The starting design was a 65-residue minibinder directed at a NUDIX hydrolase from Actinomycetota.

Target sequence: MDIGDHRTLSTEQVFDGKIVRVFIDDVRLPDGREARWERVIHPGAVGMVPLLSDQTIVLVRQYRHATGKVLLEIPAGKLEEGEPPEVCARRELAEEVGYRAGEMVKLAEFYNSPGYSDEYFHLFLARELEEGQAEAEPDEFFQVKAVHLEEAFDMISTGEVRDAKTVIGITLTKLLLAGEGSTYGADVAG

Starting binder sequence: SREEEIERKEEEVREEKIEEFEEKYPDGDEITEVKVYVYEHEDGSLNFYVLIDATKGAVAFRKRV

In silico complex, binder last:
């Protein structure tokens, strides 16, 4: 059995939203059975770990309506049409936390929740920071915090950090700075 | 032509964002490169993304026309 042998039989768009589109697909499975699956289409996103020093990163507190909670996260934003991921990362870094980076390092790319969504995430480490003026969007509210990297890592264990991209970003940054990690080798040209 | 119109708008956006950069970073920072990315939507509107590389770091801007 080829586990990748799936066929879409029909597709129906059931929601066309500001951020996501939602489809219901009829799919033929590799064993010949049919399933009816929900599929969420997302424009993609970037996130940046702003490294103030080898010991300190910048996080933001942000209300996430889907959870009903204020979460502690790395700065992040959605890709716009035609926007290269690194360009988006530099724009969002400046807008949300007011920094420019002398160096932008790709740490990873990944699907956030592939069980129902194609949201694809591009994760960067932003180094050699220079402070500027933040220009948050009118509907965005952030509290910016400088946090020691080891403390941020410990917050994963306590549940104070529970956002996936932030868990990954803190962990990969810690590994890279300890000489145990690698940068992402994928082509980031857009 | 449409291509010429887009090129003119691109140059206008480039100059606008260089000026915005210089207003926000008035001292001790020199532009080393400016790249502009353009996307045309089906309705003919344009997204511009301007990446400005400078000696103290890079920043990007967007403008929809």
């Amino acid at each position: 059995m080829d586990i990748g042998d799936h066929r879409t039989l029909s597709t129906e768009q059931v929601f066309d939203g500001k951020i996501v589109r939602v489809f219901i697909d009829d799919v033929r499975l590799p064993d010949g059975r049919e399933a009816r699956w929900e599929r969420v289409i997302h424009p993609g996103a970037v996130g940046m770990v702003p490294l103030l020093s080898d010991q300190t990163i910048v996080l933001v507190r942000q209300y996430r309506h889907a959870t009903g909670k204020v979460l502690l996260e790395i700065p992040a934003g959605k890709l716009e049409e035609g926007e290269p991921p690194e360009v988006c990362a530099r724009r969002e870094l400046a807008e949300e936390v007011g920094y420019r980076a002398g160096e932008m390092v790709k740490l990873a790319e990944f699907y956030n929740s592939p069980g129902y969504s194609d949201e694809y995430f591009h994760l960067f480490l932003a180094r050699e920071l220079e402070e500027g003026q933040a220009e948050a969007e009118p509907d965005e509210f952030f509290q910016v915090k400088a946090v020691h990297l080891e403390e941020a890592f410990d917050m994963i264990s306590t549940g104070e950090v529970r956002d996936a991209k932030t868990v990954i970003g803190i962990t990969l940054t810690k590994l890279l700075l300890a000489g145990e990690g690698s940068t992402y080798g994928a082509d980031v040209a857009g | 032509s449409r291509e010429e119109e887009i090129e003119r708008k691109e140059e206008e956006v480039r100059e606008e964002k260089i000026e915005e950069f210089e207003e926000k970073y008035p001292d001790g920072d020199e532009i080393t490169e400016v790249k502009v990315y353009v996307y045309e939507h089906e309705d003919g509107s344009l997204n511009f993304y301007v990446l400005i590389d400078a000696t103290k770091g890079a920043v990007a801007f967007r403008k929809r026309v």

All structures and effects described here came from computation, not from experiment.

The binder presented a three-stranded sheet to the target. At its edge, binder G57 and A58 made backbone hydrogen bonds with target R100 and A101. On its face, binder Y37, L51 and A60 covered target V87, while Y39, H41 and Y49 lay against the target's E80–E83 loop. Binder Y25 rested on target R100, and salt bridges joined binder D29 to R100, K24 to E135, and R62 to E80, E95 and E137.

Each mutant was compared with the current lead, initially this design. Swapped positions always belong to the binder.

## Mutant 1: F21T, D29E, A60N

F21 had grazed target R100, D29 had paired with its charge, and A60 had sat against target V87 and R91. The mutant was a far poorer predicted binder, with no reliable placement on the target. A larger, polar asparagine may fit badly beside V87, although the three swaps could not be judged separately.

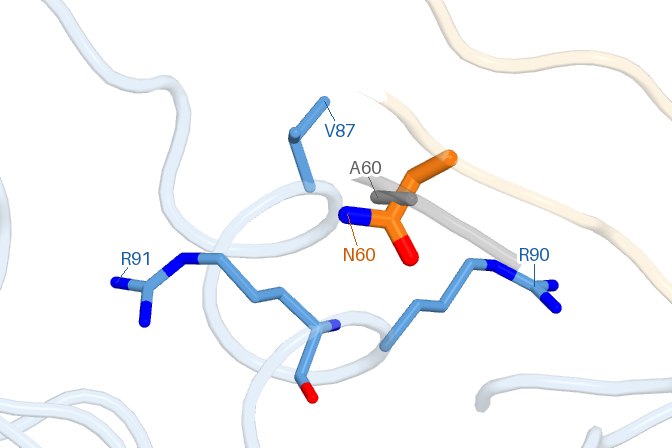
A60N near target V87, R90 and R91, with the old side chain gray, the new one orange and target residues blue, as in all close-ups. In every panel, a dashed line is a polar contact in that particular model; a bond that most other predictions lack is treated as absent in the text.

## Mutant 2: F21Y, D29E, Y37T

Alongside the two R100 neighbors, this mutant changed Y37, whose ring had covered target P84 and V87. Predicted binding was weaker, and the complex could not be modelled with confidence. Threonine may be too short to cover that nonpolar patch.

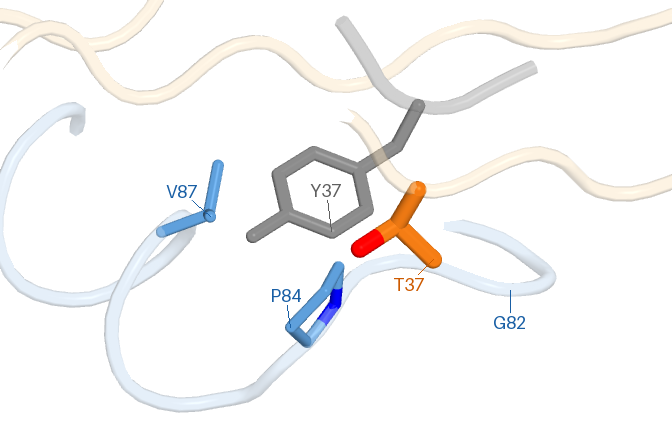
Y37T with target G82, P84 and V87.

## Mutant 3: Y49K, K56L

Y49 had lain along target E80–E83, hydrogen-bonding to E80 and the E81 backbone, and K56 had touched target E130. The swaps were expected to reduce affinity sharply, and no dependable pose emerged. Lysine might seem suited to an acidic loop, but it lacks tyrosine's flat surface. Removing the positive charge near E130 may also have mattered.

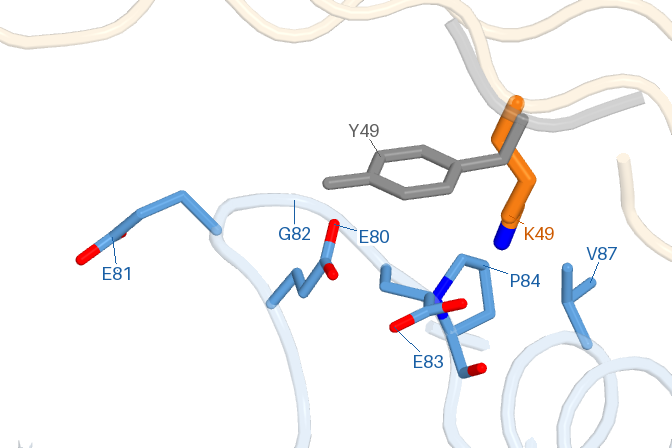
Y49K laid onto the earlier design's pose, beside target E80–P84 and V87.

## Mutant 4: D27N, D29E

D27 had no lasting target contact, while D29 had formed a salt bridge with target R100. This mutant was a better predicted binder and became the current lead.

E29 kept the bridge, and N27 brushed R100. Binder Y25 reached target G132 and binder R64 paired with target E80, though R62 lost its bridge to E137. Glutamate's extra reach or the removal of a negative charge at 27 may have helped. D29E had also appeared in mutants 1 and 2, which suggests that their other swaps caused those losses.

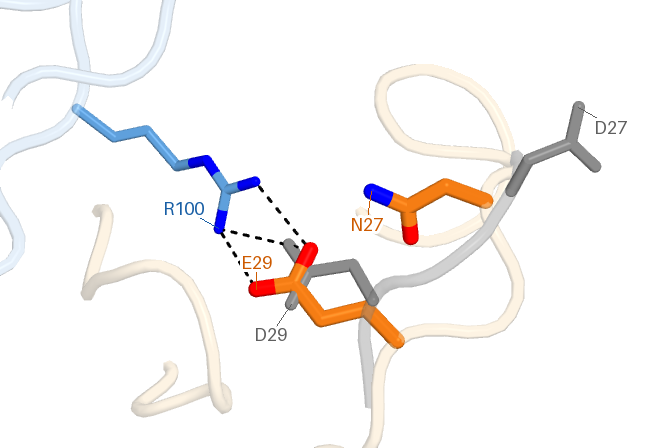
D29E and D27N with target R100.

## Mutant 5: Y39I

The ring of Y39 had rested against target E81 and G82. With isoleucine in its place, predicted binding was weaker. I39 touched only G82, and neighboring binder Y49 lost its G82 contact and its hydrogen bond to the E81 backbone. A broad ring probably covers this loop better than a short, branched side chain.

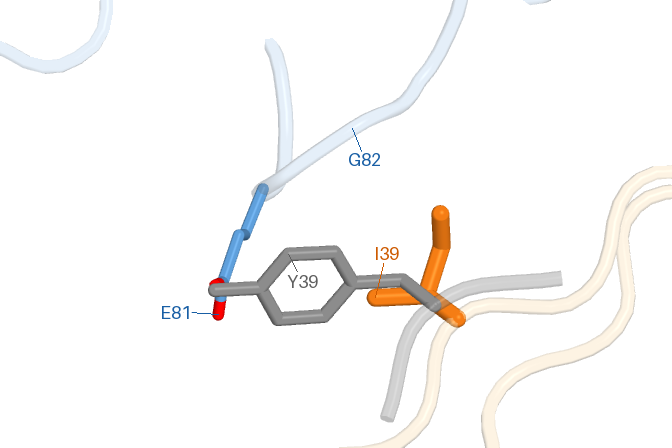
Y39I beside target E81 and G82.

## Mutant 6: P26L, Y39N, Y49R

P26 had touched target Q133, and both tyrosines had lined the target's E80–E83 loop. The result was a much poorer predicted binder whose position was uncertain. As in mutant 3, a positive charge at 49 came with a large loss, but here a second ring and a loop-stiffening proline had also gone.

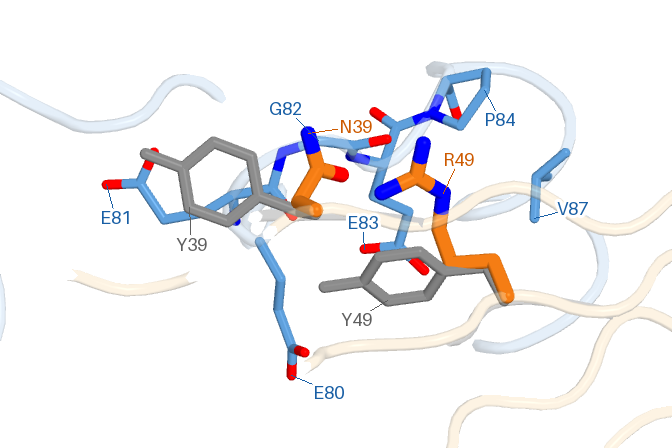
Y49R and Y39N laid onto the earlier design's pose, near target E80–P84 and V87.

## Mutant 7: Y37W, A54M, G57V

Y37 had covered target P84 and V87, A54 had skimmed target R100, and G57 had hydrogen-bonded to R100 through its backbone. Together, the swaps were expected to reduce affinity greatly, and no convincing complex formed in the model. All three added bulk. Valine at 57 may have disturbed the close approach of the two backbones.

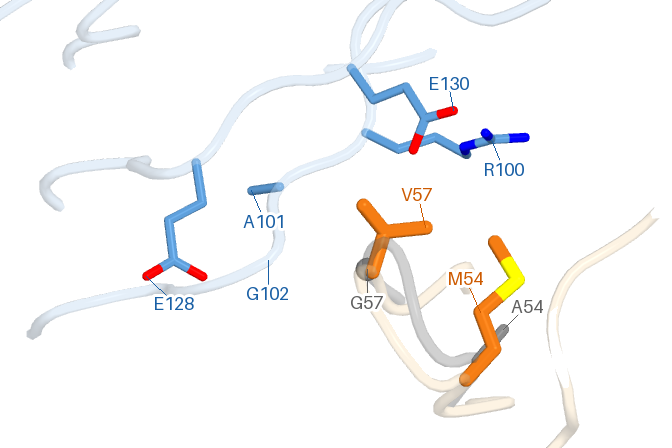
G57V and A54M near target R100, A101, G102, E128 and E130.

## Mutant 8: F21I, R62K, R64V

F21 had lightly touched target R100. Both arginines had paired with target E80, and R62 had also lain against R91. Predicted binding was much weaker.

K62 kept the E80 bridge but left R91, and neither I21 nor V64 held a contact. Target E81 exchanged its contact with binder H41 for one with Y49. Retaining a charge at 62 was apparently not enough to offset the losses.

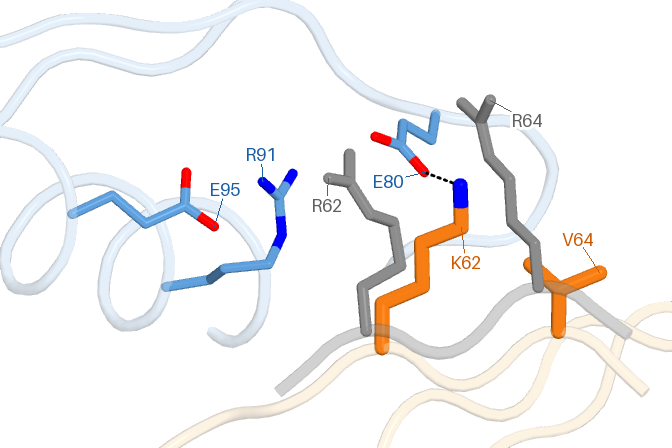
R62K and R64V with target E80, R91 and E95.

## Mutant 9: A58E, F61L, R64K

A58 had nestled against target R90 while pairing backbones with A101. F61 had grazed target R91, and R64 had bridged to E80. This was a far poorer predicted binder, with no trustworthy pose. Glutamate could in principle attract R90, but there may be too little room for it where the strands meet.

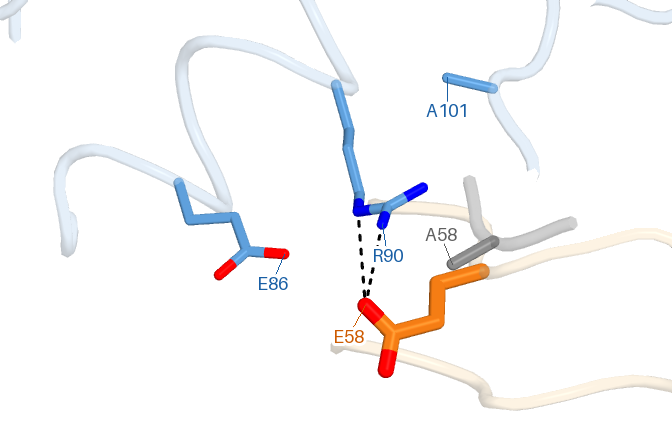
A58E near target E86, R90 and A101.

## Mutant 10: A60Y

The methyl group of A60 had fitted against V87 and R91 on the target's helix. This one swap was expected to reduce affinity severely, and it left the binder without a well-defined position. The ring probably crowded the helix, a size limit consistent with the asparagine in mutant 1.

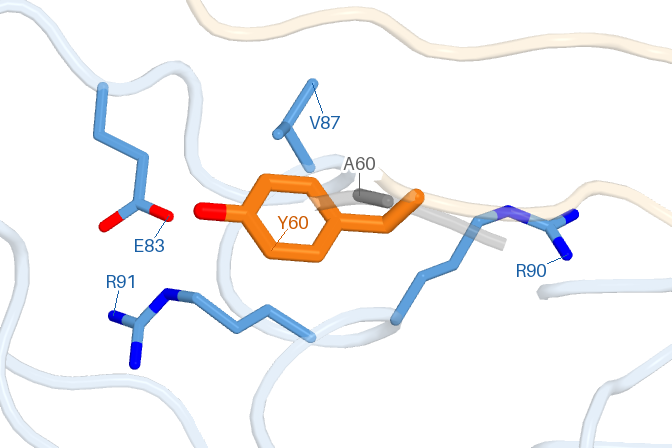
A60Y with target E83, V87, R90 and R91.

## Mutant 11: P26D, E29Q, K56P

P26 had contacted target Q133, E29 had paired with R100, and K56 had leaned on E130. Predicted binding became far weaker, and the modelled arrangement was unreliable. Glutamine cannot form a salt bridge, and removing one proline while adding another may have reshaped both loops.

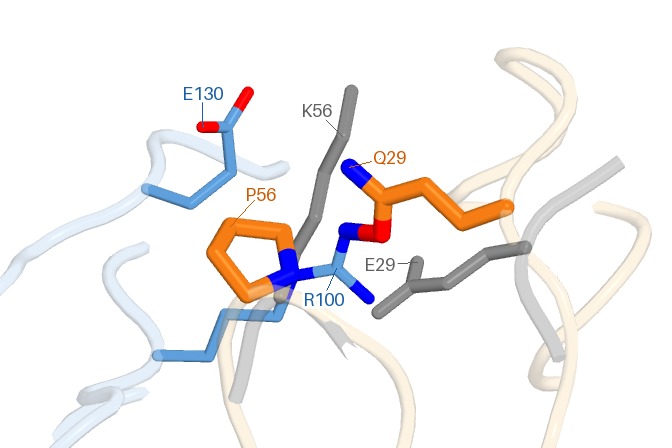
K56P and E29Q with target R100 and E130.

## Mutant 12: F21P, Y25Q

F21 had brushed target R100, and Y25 had rested on R100 and G132. The pair gave a much poorer predicted binder that could not be placed confidently. Proline may have distorted the binder's helix, while glutamine offered no ring to lay against the arginine.

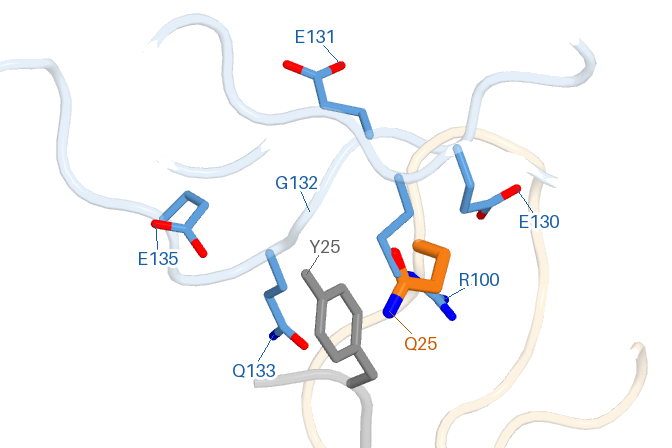
Y25Q laid onto the earlier design's pose, near target R100, E130–Q133 and E135.

## Mutant 13: Y25W

Here Y25, the neighbor of target R100 and G132, was changed alone. The swap was expected to enhance affinity greatly, and the mutant became the current lead.

W25 kept both contacts, extended to target E131 and hydrogen-bonded to the E130 backbone. The larger indole probably filled the space between the arginine and the loop more fully, with its NH well suited to meet a backbone carbonyl.

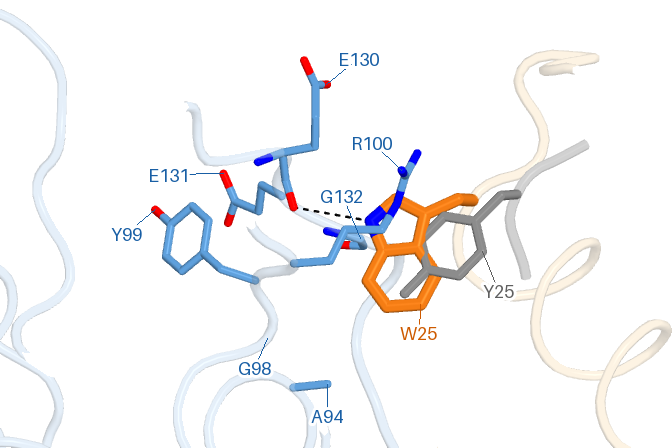
Y25W among target A94, G98–R100 and E130–G132.

## Mutant 14: W25Y, Y37L

W25 had spanned target R100 and E130–G132, and Y37 had covered P84 and V87. Predicted binding was much weaker.

Y25 gave up E131 and the E130 hydrogen bond, L37 reached only P84, and binder K24 lost a backbone hydrogen bond with target Q133. Undoing the tryptophan gain could explain much of the drop, so the cost of leucine remained uncertain.

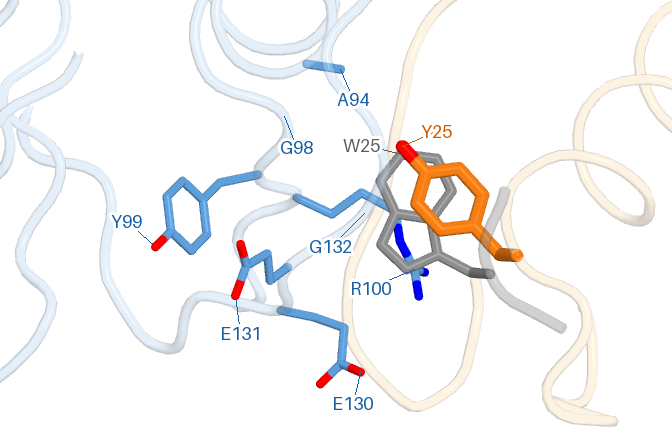
W25Y with target A94, G98–R100 and E130–G132.

## Mutant 15: K24Y, N47L, Y49F

K24 had touched target E135 and paired backbones with Q133. N47 had skimmed target E80 and E81, and Y49 had lined E80–E83 with a hydrogen bond to the E81 backbone. The mutant was a far poorer predicted binder.

Y24 kept its backbone bond and lay against Q133 and A134, while L47 met E80. F49, lacking a hydroxyl, touched only E80 and E83. Binder W25 also lost its E130 hydrogen bond, and V59 left target R100. The new nonpolar contacts apparently did not compensate for losses at both ends of the site.

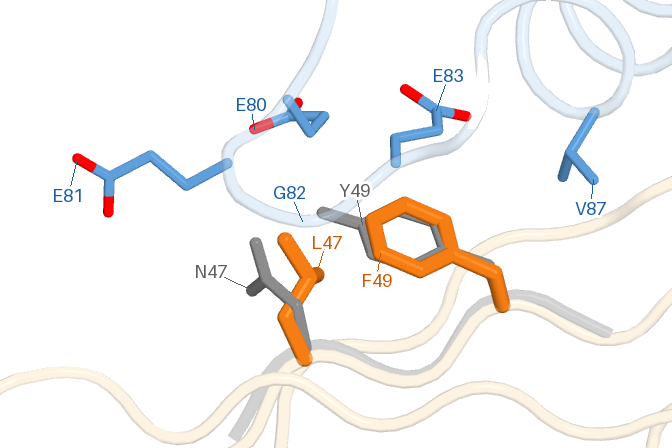
Y49F and N47L beside target E80–E83 and V87.

## Mutant 16: W25Y, K56R, V59A

W25 had bridged target R100 and the E130–G132 loop, K56 had touched E130, and V59 had lain against R100. These swaps were expected to reduce affinity.

Y25 retained only R100, A59 scarcely reached it, and backbone hydrogen bonds from binder K24 to Q133 and A58 to R90 disappeared. However, R56 formed a salt bridge with E130, and binder N47 bonded to the E81 backbone. These gains may have softened the loss of tryptophan.

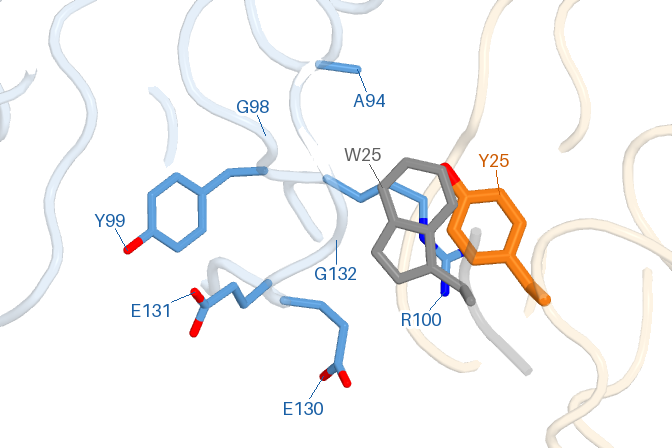
W25Y near target A94, G98–R100 and E130–G132.

## Mutant 17: L51F

L51 had made only glancing contact with target V87 and R90. Predicted binding was essentially unchanged, so the current lead stood.

F51 settled against R90, but binder H41 left target E81, and Y49 lost G82 and its bond to the E81 backbone. The gain and losses may have cancelled. Y49 had shed the same contacts in mutant 5, hinting that the loss there owed more to the ring at 39 itself.

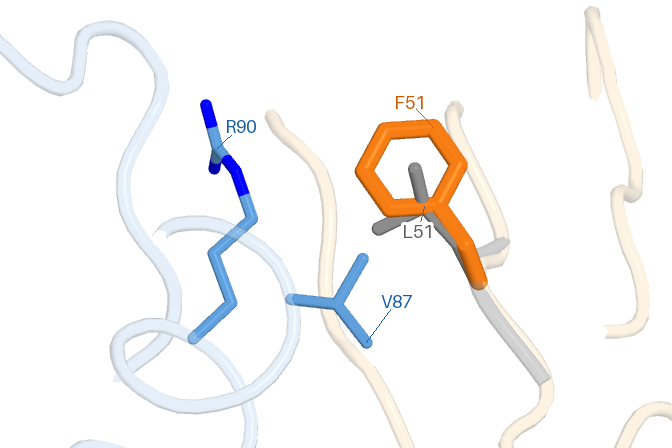
L51F with target V87 and R90.

## Mutant 18: K9L, D53T, T55P

None of these residues had held a persistent contact with the target. The mutant was a better predicted binder and became the current lead.

The new side chains made no lasting contact either, so the contacts did not explain the gain. Leucine might stabilize the helix, threonine the strand, or proline the loop, but none was tested alone.

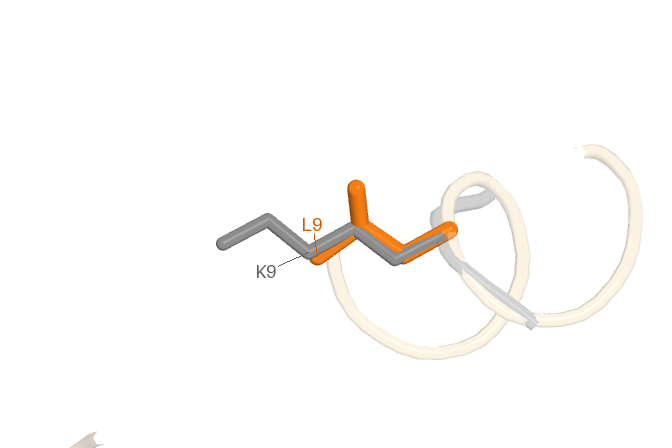
K9L, with no target residue close enough to be drawn.

## The resulting design

Mutant 18 was the best overall, carrying K9L, Y25W, D27N, D29E, D53T and T55P. Its predicted binding was far stronger than the starting design's, and its interface was modelled with confidence.

Final binder sequence: SREEEIERLEEEVREEKIEEFEEKWPNGEEITEVKVYVYEHEDGSLNFYVLITAPKGAVAFRKRV

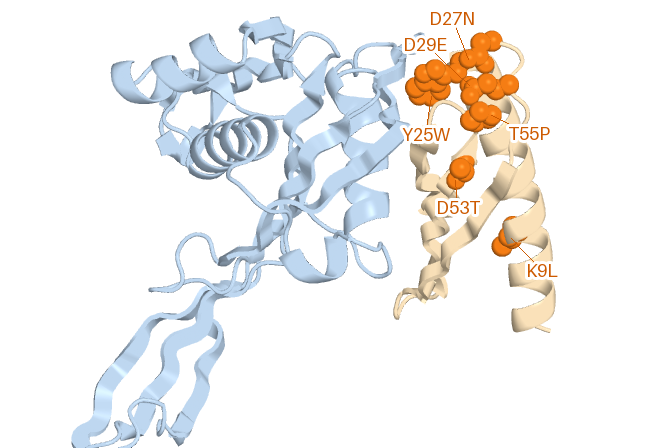
The final complex, with the target pale blue, the binder pale orange and side chains that differ from the start as orange spheres.

## What the predictions favor

Around target R100, the predictions favor tryptophan at binder position 25, which also reaches E130–G132 and gave the clearest gain from a single swap. It was supported by an acidic residue at 29 and nonpolar contacts from F21 and V59.

Along the sheet edge, they favor keeping binder G57 and A58 for backbone bonding to target R100 and A101, and a small residue at 60 against V87 and R91. Position 51 tolerated leucine or phenylalanine. Over target E80–P84 and V87, they favor tyrosines at binder 37, 39 and 49, with R62 pairing with E80.

The clearest things to avoid are a bulky ring at 60 and a short, branched side chain at 39. Enlarging 57 or 58, replacing the tyrosine at 37 and putting a positive charge at 49 also accompanied weaker predicted binding, though only in combination with other swaps.